# Substitutions in a minibinder against Shewanella TapY2

The binder covers a patch of beta strands, neighbouring loops and a C-terminal helix on the TapY2 family type IVa secretion system protein from Shewanella. All structures and outcomes here are computed predictions, untested by experiment.

Target sequence: MKLLPLFIVGLTFSITAYGDELPITYKCFIETQHGADIANFSWLENDLVKEQAAILTQDVSTMTGKRGVVRHIDECVKLDQKFKSKIANKIDQEITQ

Starting minibinder, 89 residues: SRAKRRKLQKEAPQLRLNVQVYVQRMVARNGGKLDEKKVIKFFNKHFASLAEAVGLTPEEVAVLYKAMGKELMIYLREVRRAVRAAAAQ

The binder's first helix supplies most of the interface, with support from the second. Each trial is compared with the baseline, the best design so far. Substitutions are always in the binder.

## Trial 1: Arg25Lys + Glu71Leu

Arg25, in the first helix, forms a salt bridge with target Asp92, hydrogen-bonds to the Leu79 backbone and touches Thr96, but lies near the target's positive Lys27. Glu71, in the third helix, grazes target Phe7.

The pair is predicted to stabilize the complex and becomes the baseline. Lys25 keeps the salt bridge and the like-charged neighbour while losing the other contacts, and Leu71 has no consistent partner. These contacts do not explain the gain.

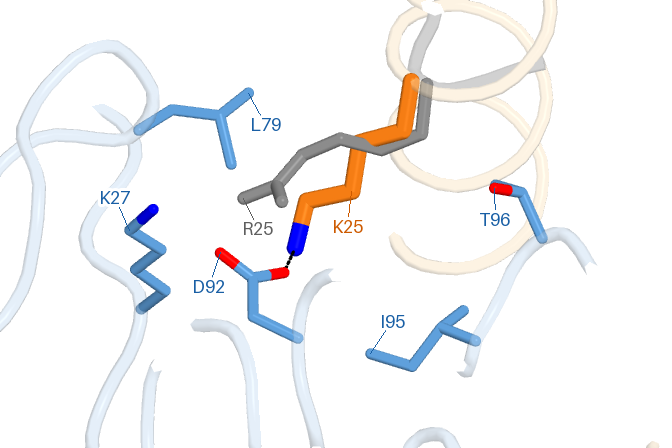
Arg25Lys near target Lys27 and Asp92, with the old side chain gray, the new one orange and target residues blue. The close-ups each come from a single predicted structure, whose polar contacts are dashed; the text follows the consensus of the predictions, so the two can differ.

## Trial 2: Lys25Tyr + Lys38Tyr

Lys25 pairs with target Asp92, while Lys38, in the second helix, brushes target Thr96 and Gln97.

The variant scores far below the baseline and cannot be placed reliably on the target. A rigid ring may fit poorly at position 25, though either substitution could be responsible.

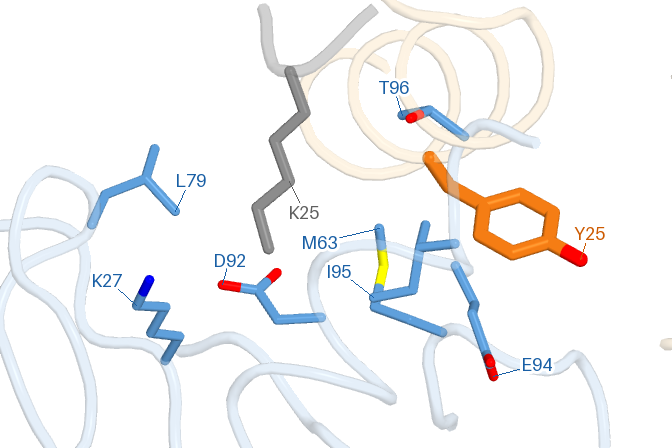
Lys25Tyr, laid onto the earlier pose, among target Lys27, Asp92 and Ile95.

## Trial 3: Leu17Trp + Ser49Glu

Leu17, in the first helix, rests on target strand residues Asn40 and Phe41. Ser49, in the second, skims target Gly65 and Arg67.

This combination is predicted to be strongly deleterious. No dependable binding mode emerges, perhaps because tryptophan is too large to lie between helix and strand.

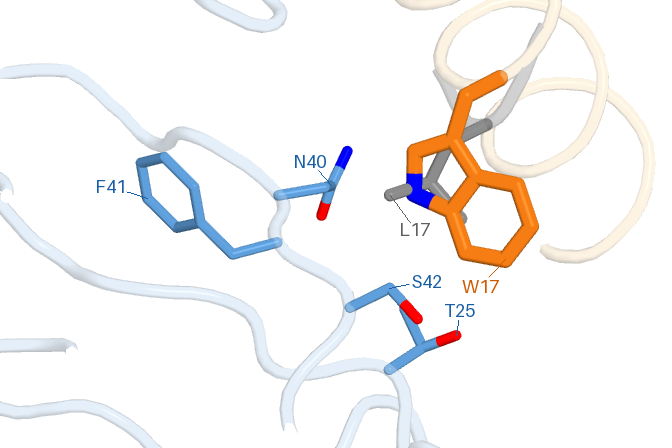
Leu17Trp beside target Asn40, Phe41 and Ser42.

## Trial 4: Val21Thr + Lys45Ser

Val21, in the first helix, nestles among target Asn40, Met63 and Leu79. Lys45, in the second, hydrogen-bonds to the backbone of target Thr64 and touches Gly65.

The change is predicted to be neutral, and the baseline stays. Thr21 still meets target Asn40 and Leu79, plausibly because threonine shares valine's shape. Ser45 loses the hydrogen bond, while binder His46 and Ser49 pick up target Lys66.

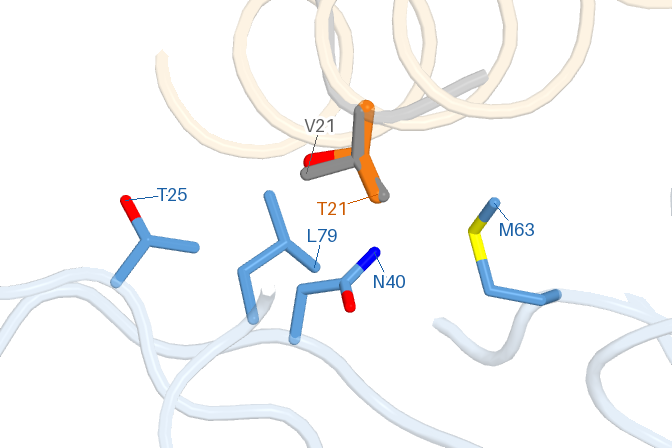
Val21Thr among target Asn40, Met63 and Leu79.

## Trial 5: Val21Tyr + Ser49Gln

Val21 occupies the space by target Met63 and Leu79, and Ser49 only just reaches target Arg67.

The variant comes out far behind in the prediction. Tyr21 hydrogen-bonds to target Lys27 and Asp92, and Gln49 leans on target Arg67. However, the binder shifts and its Arg29 loses hold of Asp92, suggesting that the ring gains contacts at a neighbour's expense.

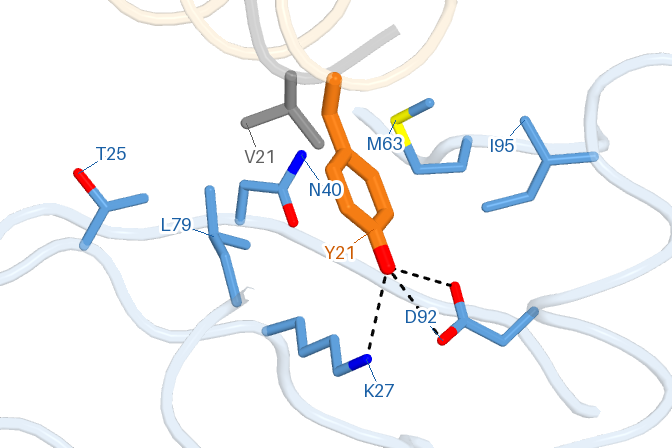
Val21Tyr with target Lys27, Met63, Leu79 and Asp92.

## Trial 6: Leu17Gln + Met26Gln

Leu17 covers target Asn40 and Phe41, and Met26, further along the same helix, lightly touches target Thr96.

These substitutions are predicted to destabilize the complex greatly. Gln17 hydrogen-bonds to target Ser42 and the Asn40 backbone, while Gln26 remains peripheral. Polar groups must shed water to enter an interface, and the new bonds may not repay that cost and the lost leucine packing.

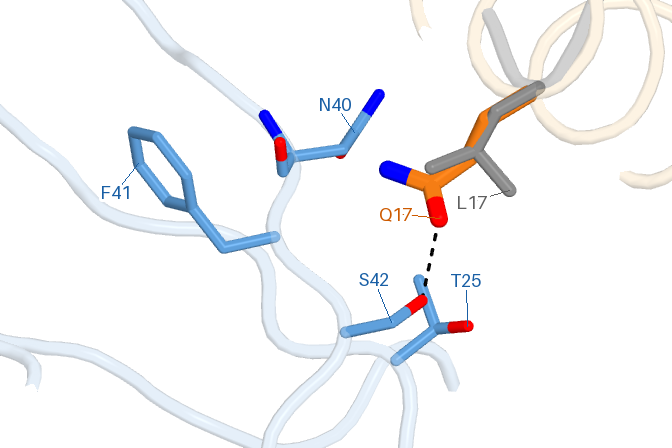
Leu17Gln near target Asn40 and Ser42, with the old binder laid onto the new pose.

## Trial 7: Glu11Ala + Arg29Phe

These residues sit toward opposite ends of the first helix. Glu11 forms a salt bridge with target Arg67, and Arg29 forms one with target Asp92 while also engaging Gln93 and Thr96.

The result scores far below the baseline. Both bridges vanish, Phe29 finds no lasting contact and the binder moves. The charge pairs probably help hold the helix in register.

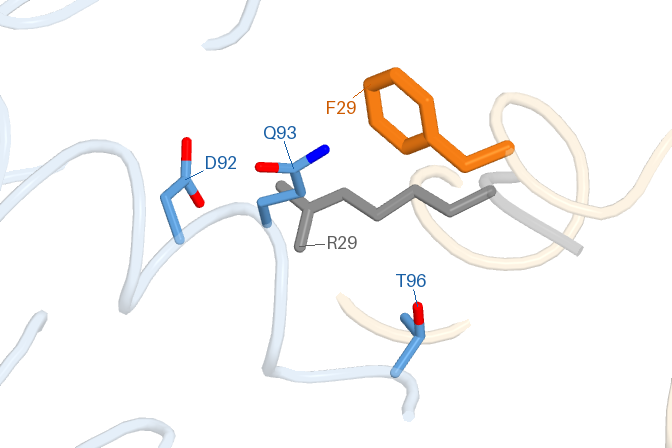
Arg29Phe beside target Asp92, Gln93 and Thr96.

## Trial 8: His46Gln + Ser49Gly

His46, in the second helix, lies against target loop residues Met63 and Gly65. Ser49 grazes the same loop.

The pair comes out ahead in the prediction and is carried forward. Gln46 hydrogen-bonds to the backbone of target Thr62, Gly49 makes little contact, and the binder resettles, releasing its Lys45 from the loop. The new bond may suit this loop better, but neither substitution is tested alone.

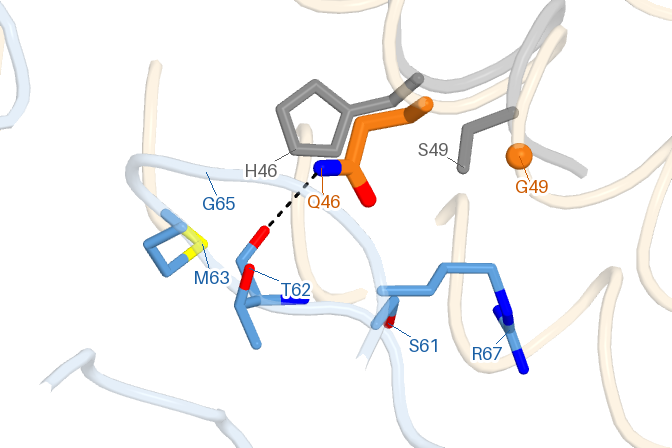
His46Gln + Ser49Gly along target Thr62, Met63, Gly65 and Arg67.

## Trial 9: Leu17Gln + Val21Tyr

Leu17 and Val21, one helical turn apart, both press on target Asn40.

Replacing them is predicted to be severely deleterious. Gln17 hydrogen-bonds to target Thr25 and Ser42, and Tyr21 to target Lys27 and Asp92, but binder Asn18 loses its bond to Asn40. Added hydrogen bonds again seem a poor exchange for fitted nonpolar side chains.

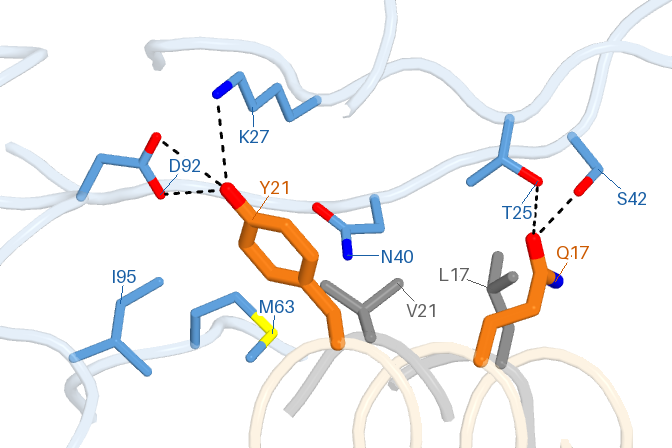
Leu17Gln + Val21Tyr with target Thr25, Lys27, Ser42 and Asp92.

## Trial 10: Lys25Phe + Phe42Arg

Lys25 contacts target Asp92 and Ile95, while Phe42, in the second helix, sits against target Met63.

The variant scores far below the baseline, and its placement is uncertain. The result echoes the tyrosine at position 25, although a charge beside the target's methionine could be equally costly.

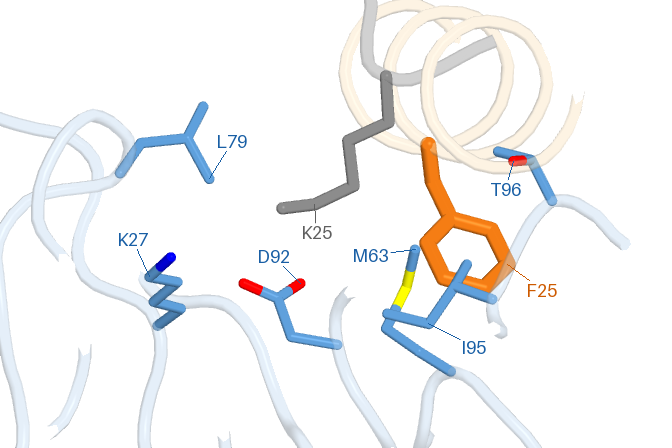
Lys25Phe, laid onto the earlier pose, near target Lys27, Asp92 and Ile95.

## Trial 11: Gln14Glu + Lys38Arg

Gln14, in the first helix, hydrogen-bonds to the backbone of target Asn40. Lys38 skims the target's C-terminus.

The pair is predicted to destabilize the complex. Glu14 turns to target Ser61 and Arg67, and Arg38 stays marginal. Glutamate lacks glutamine's hydrogen-bond donor, and its new salt bridge apparently fails to replace the strand contact.

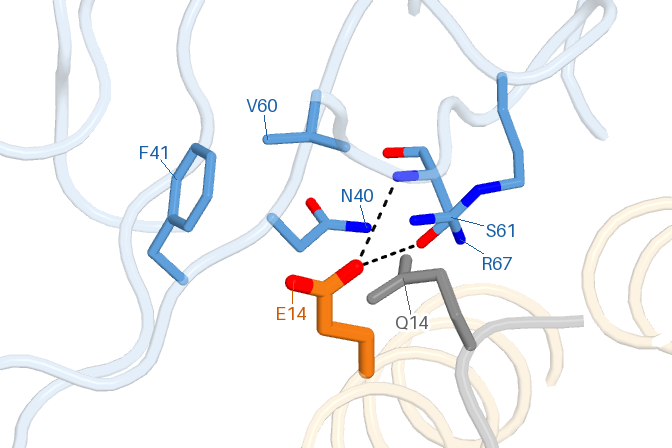
Gln14Glu among target Asn40, Ser61 and Arg67.

## Trial 12: Glu11Ile + Gln14Arg

Glu11 pairs with target Arg67, and Gln14 holds the target's Asn40 backbone.

This design comes out far behind in the prediction. Ile11 touches Arg67 without balancing its charge, Arg14 makes only glancing contacts, and the binder shifts, breaking its Arg29 salt bridge. Lost polar anchors are a likely cause.

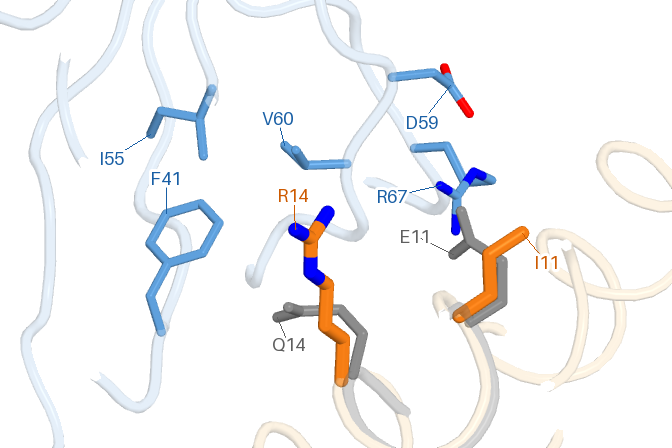
Glu11Ile + Gln14Arg near target Phe41, Asp59 and Arg67, with the old binder laid onto the new pose.

## Trial 13: Gln14Met + Tyr22His

Gln14 bonds to the target strand, while Tyr22, also in the first helix, rests on target Ile95 and Thr96.

The variant scores below the baseline. Met14 trades the hydrogen bond for contact with target Phe41, and His22 keeps tyrosine's partners. The missing bond, the smaller ring or both may matter.

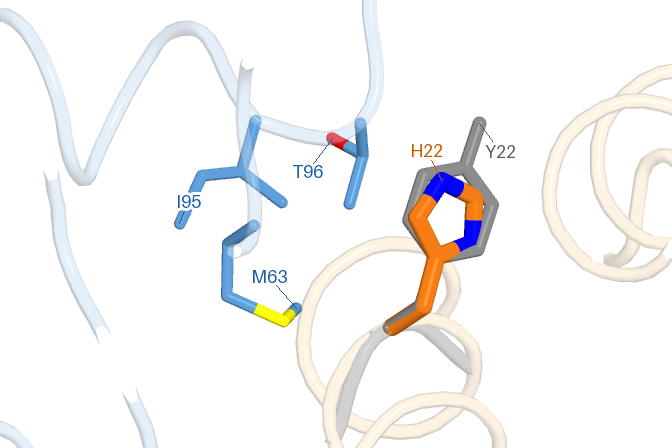
Tyr22His beside target Ile95 and Thr96, with the old binder laid onto the new pose.

## Trial 14: Leu17His + Arg29Glu

Leu17 lies over target Asn40 and Phe41, and Arg29 grips target Asp92 and Gln93.

The change is predicted to be deleterious. In a shifted pose, His17 exchanges target Phe41 for Thr25, and Glu29 hydrogen-bonds to target Thr96. Reversing the charge near Asp92 plausibly contributes.

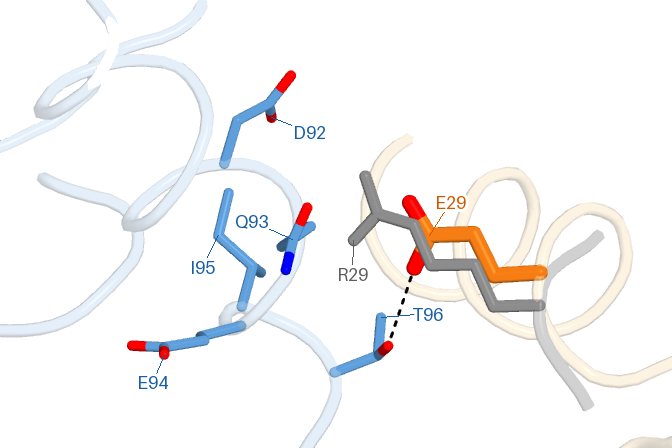
Arg29Glu with target Asp92, Gln93 and Thr96.

## Trial 15: Lys25Gln + Gly49Ser

Lys25 sits near both Asp92 and Lys27 of the target. Gly49, which reverts here to serine, brushes target Arg67.

The variant scores about level with the baseline and is not kept. The binder shifts, Gln25 hydrogen-bonds to the backbone of target Leu79, and Ser49 touches little. A charge at position 25 therefore appears dispensable.

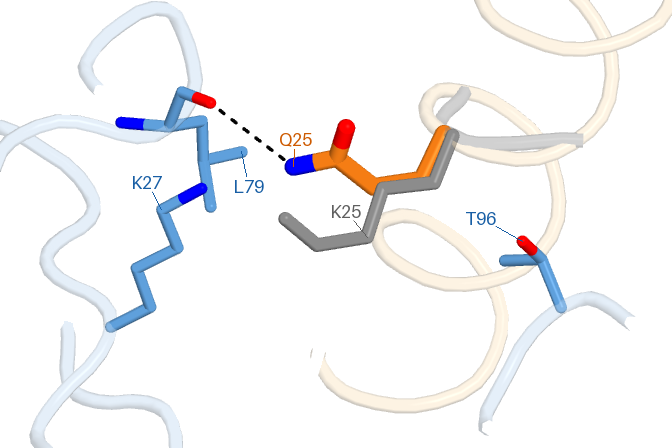
Lys25Gln near target Lys27 and Leu79, with the old binder laid onto the new pose.

## Trial 16: Leu17Ile + Val21Ala

Together, Leu17 and Val21 cover target Asn40, Phe41, Met63 and Leu79.

The pair comes out behind in the prediction. Ile17 retains only Asn40, and Ala21 only Leu79. Both remain nonpolar, which suggests that shape and volume matter too.

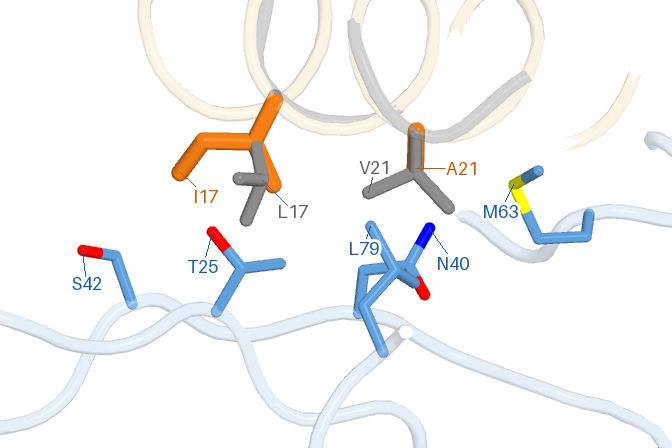
Leu17Ile + Val21Ala by target Asn40, Met63 and Leu79, with the old binder laid onto the new pose.

## Trial 17: Val21Met + Ala53Trp

Val21 meets target Asn40, Met63 and Leu79, while Ala53, in the second helix, abuts target Arg67.

The substitutions are predicted to destabilize the complex markedly. Met21 loses target Met63, while Trp53 keeps Arg67 and adds a hydrogen bond to target Asp59. The contacts do not account for so large a drop, though extra bulk may fit poorly.

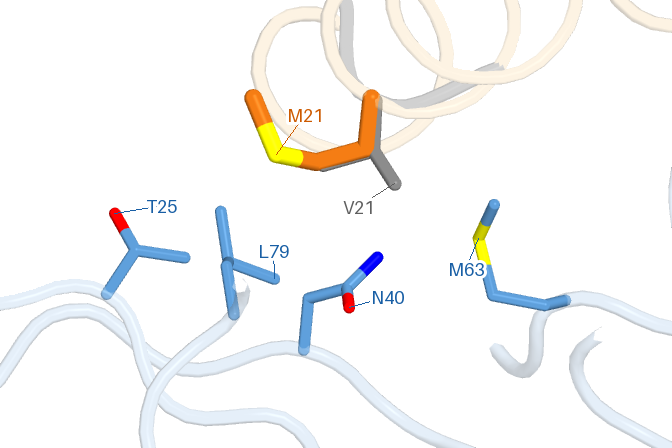
Val21Met among target Asn40, Met63 and Leu79, with the old binder laid onto the new pose.

## Trial 18: Gln24Leu + Met26Ile

In the first helix, Gln24 grazes target Leu79 and Met26 leans on target Thr96.

The pair is predicted to be neutral, leaving the baseline in place. Both new residues keep these contacts. As the binder shifts, its Arg29 releases target Asp92 and its Lys25 bonds to that residue's backbone, possibly compensating.

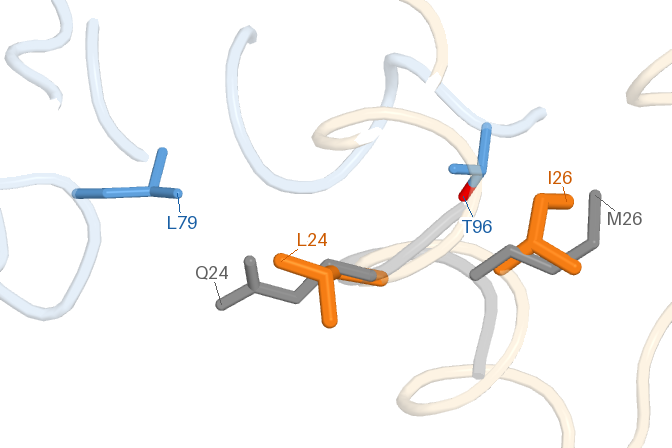
Gln24Leu + Met26Ile beside target Leu79 and Thr96.

## The final design

The best design comes from trial 8 and carries Arg25Lys + His46Gln + Ser49Gly + Glu71Leu. It scores far above the start, and its interface is predicted with confidence.

Final sequence: SRAKRRKLQKEAPQLRLNVQVYVQKMVARNGGKLDEKKVIKFFNKQFAGLAEAVGLTPEEVAVLYKAMGKLLMIYLREVRRAVRAAAAQ

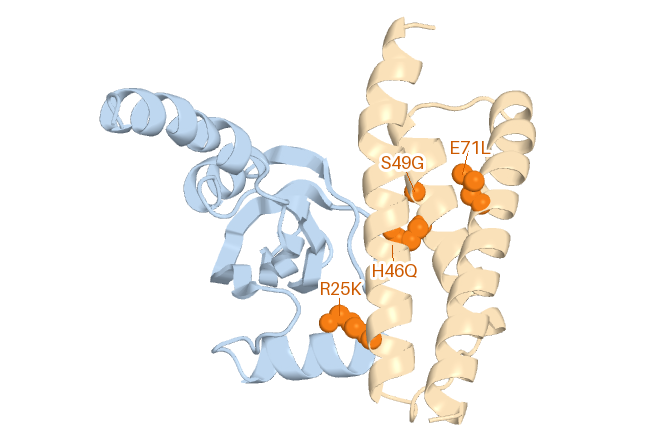
The final complex, with the target pale blue, the binder pale orange and side chains that differ from the start as orange spheres.

## What the predictions favor against this target

Because substitutions come in pairs, preferences at single positions are inferences. At the centre, the predictions favor leucine at binder position 17, over target Asn40 and Phe41, and a small branched residue, valine or threonine, at 21. Binder Asn18, never varied, hydrogen-bonds to target Asn40 and Ser61, while binder Tyr22 covers target Ile95 and Thr96.

Around this centre they favor polar anchors: Glu11 facing target Arg67, Gln14 on the target's Asn40 backbone and Arg29 at target Asp92, with flexible lysine or glutamine at binder position 25. In the second helix, the favored arrangement has Phe42 on target Met63, Gln46 reaching the target's Thr62 backbone, and small residues at 49 and 53. Binder positions 24, 26 and 45 tolerate some change.

The predictions disfavor aromatic rings at binder positions 17, 21 and 25, removal of the polar anchors, and hydrogen bonds gained by giving up close nonpolar packing.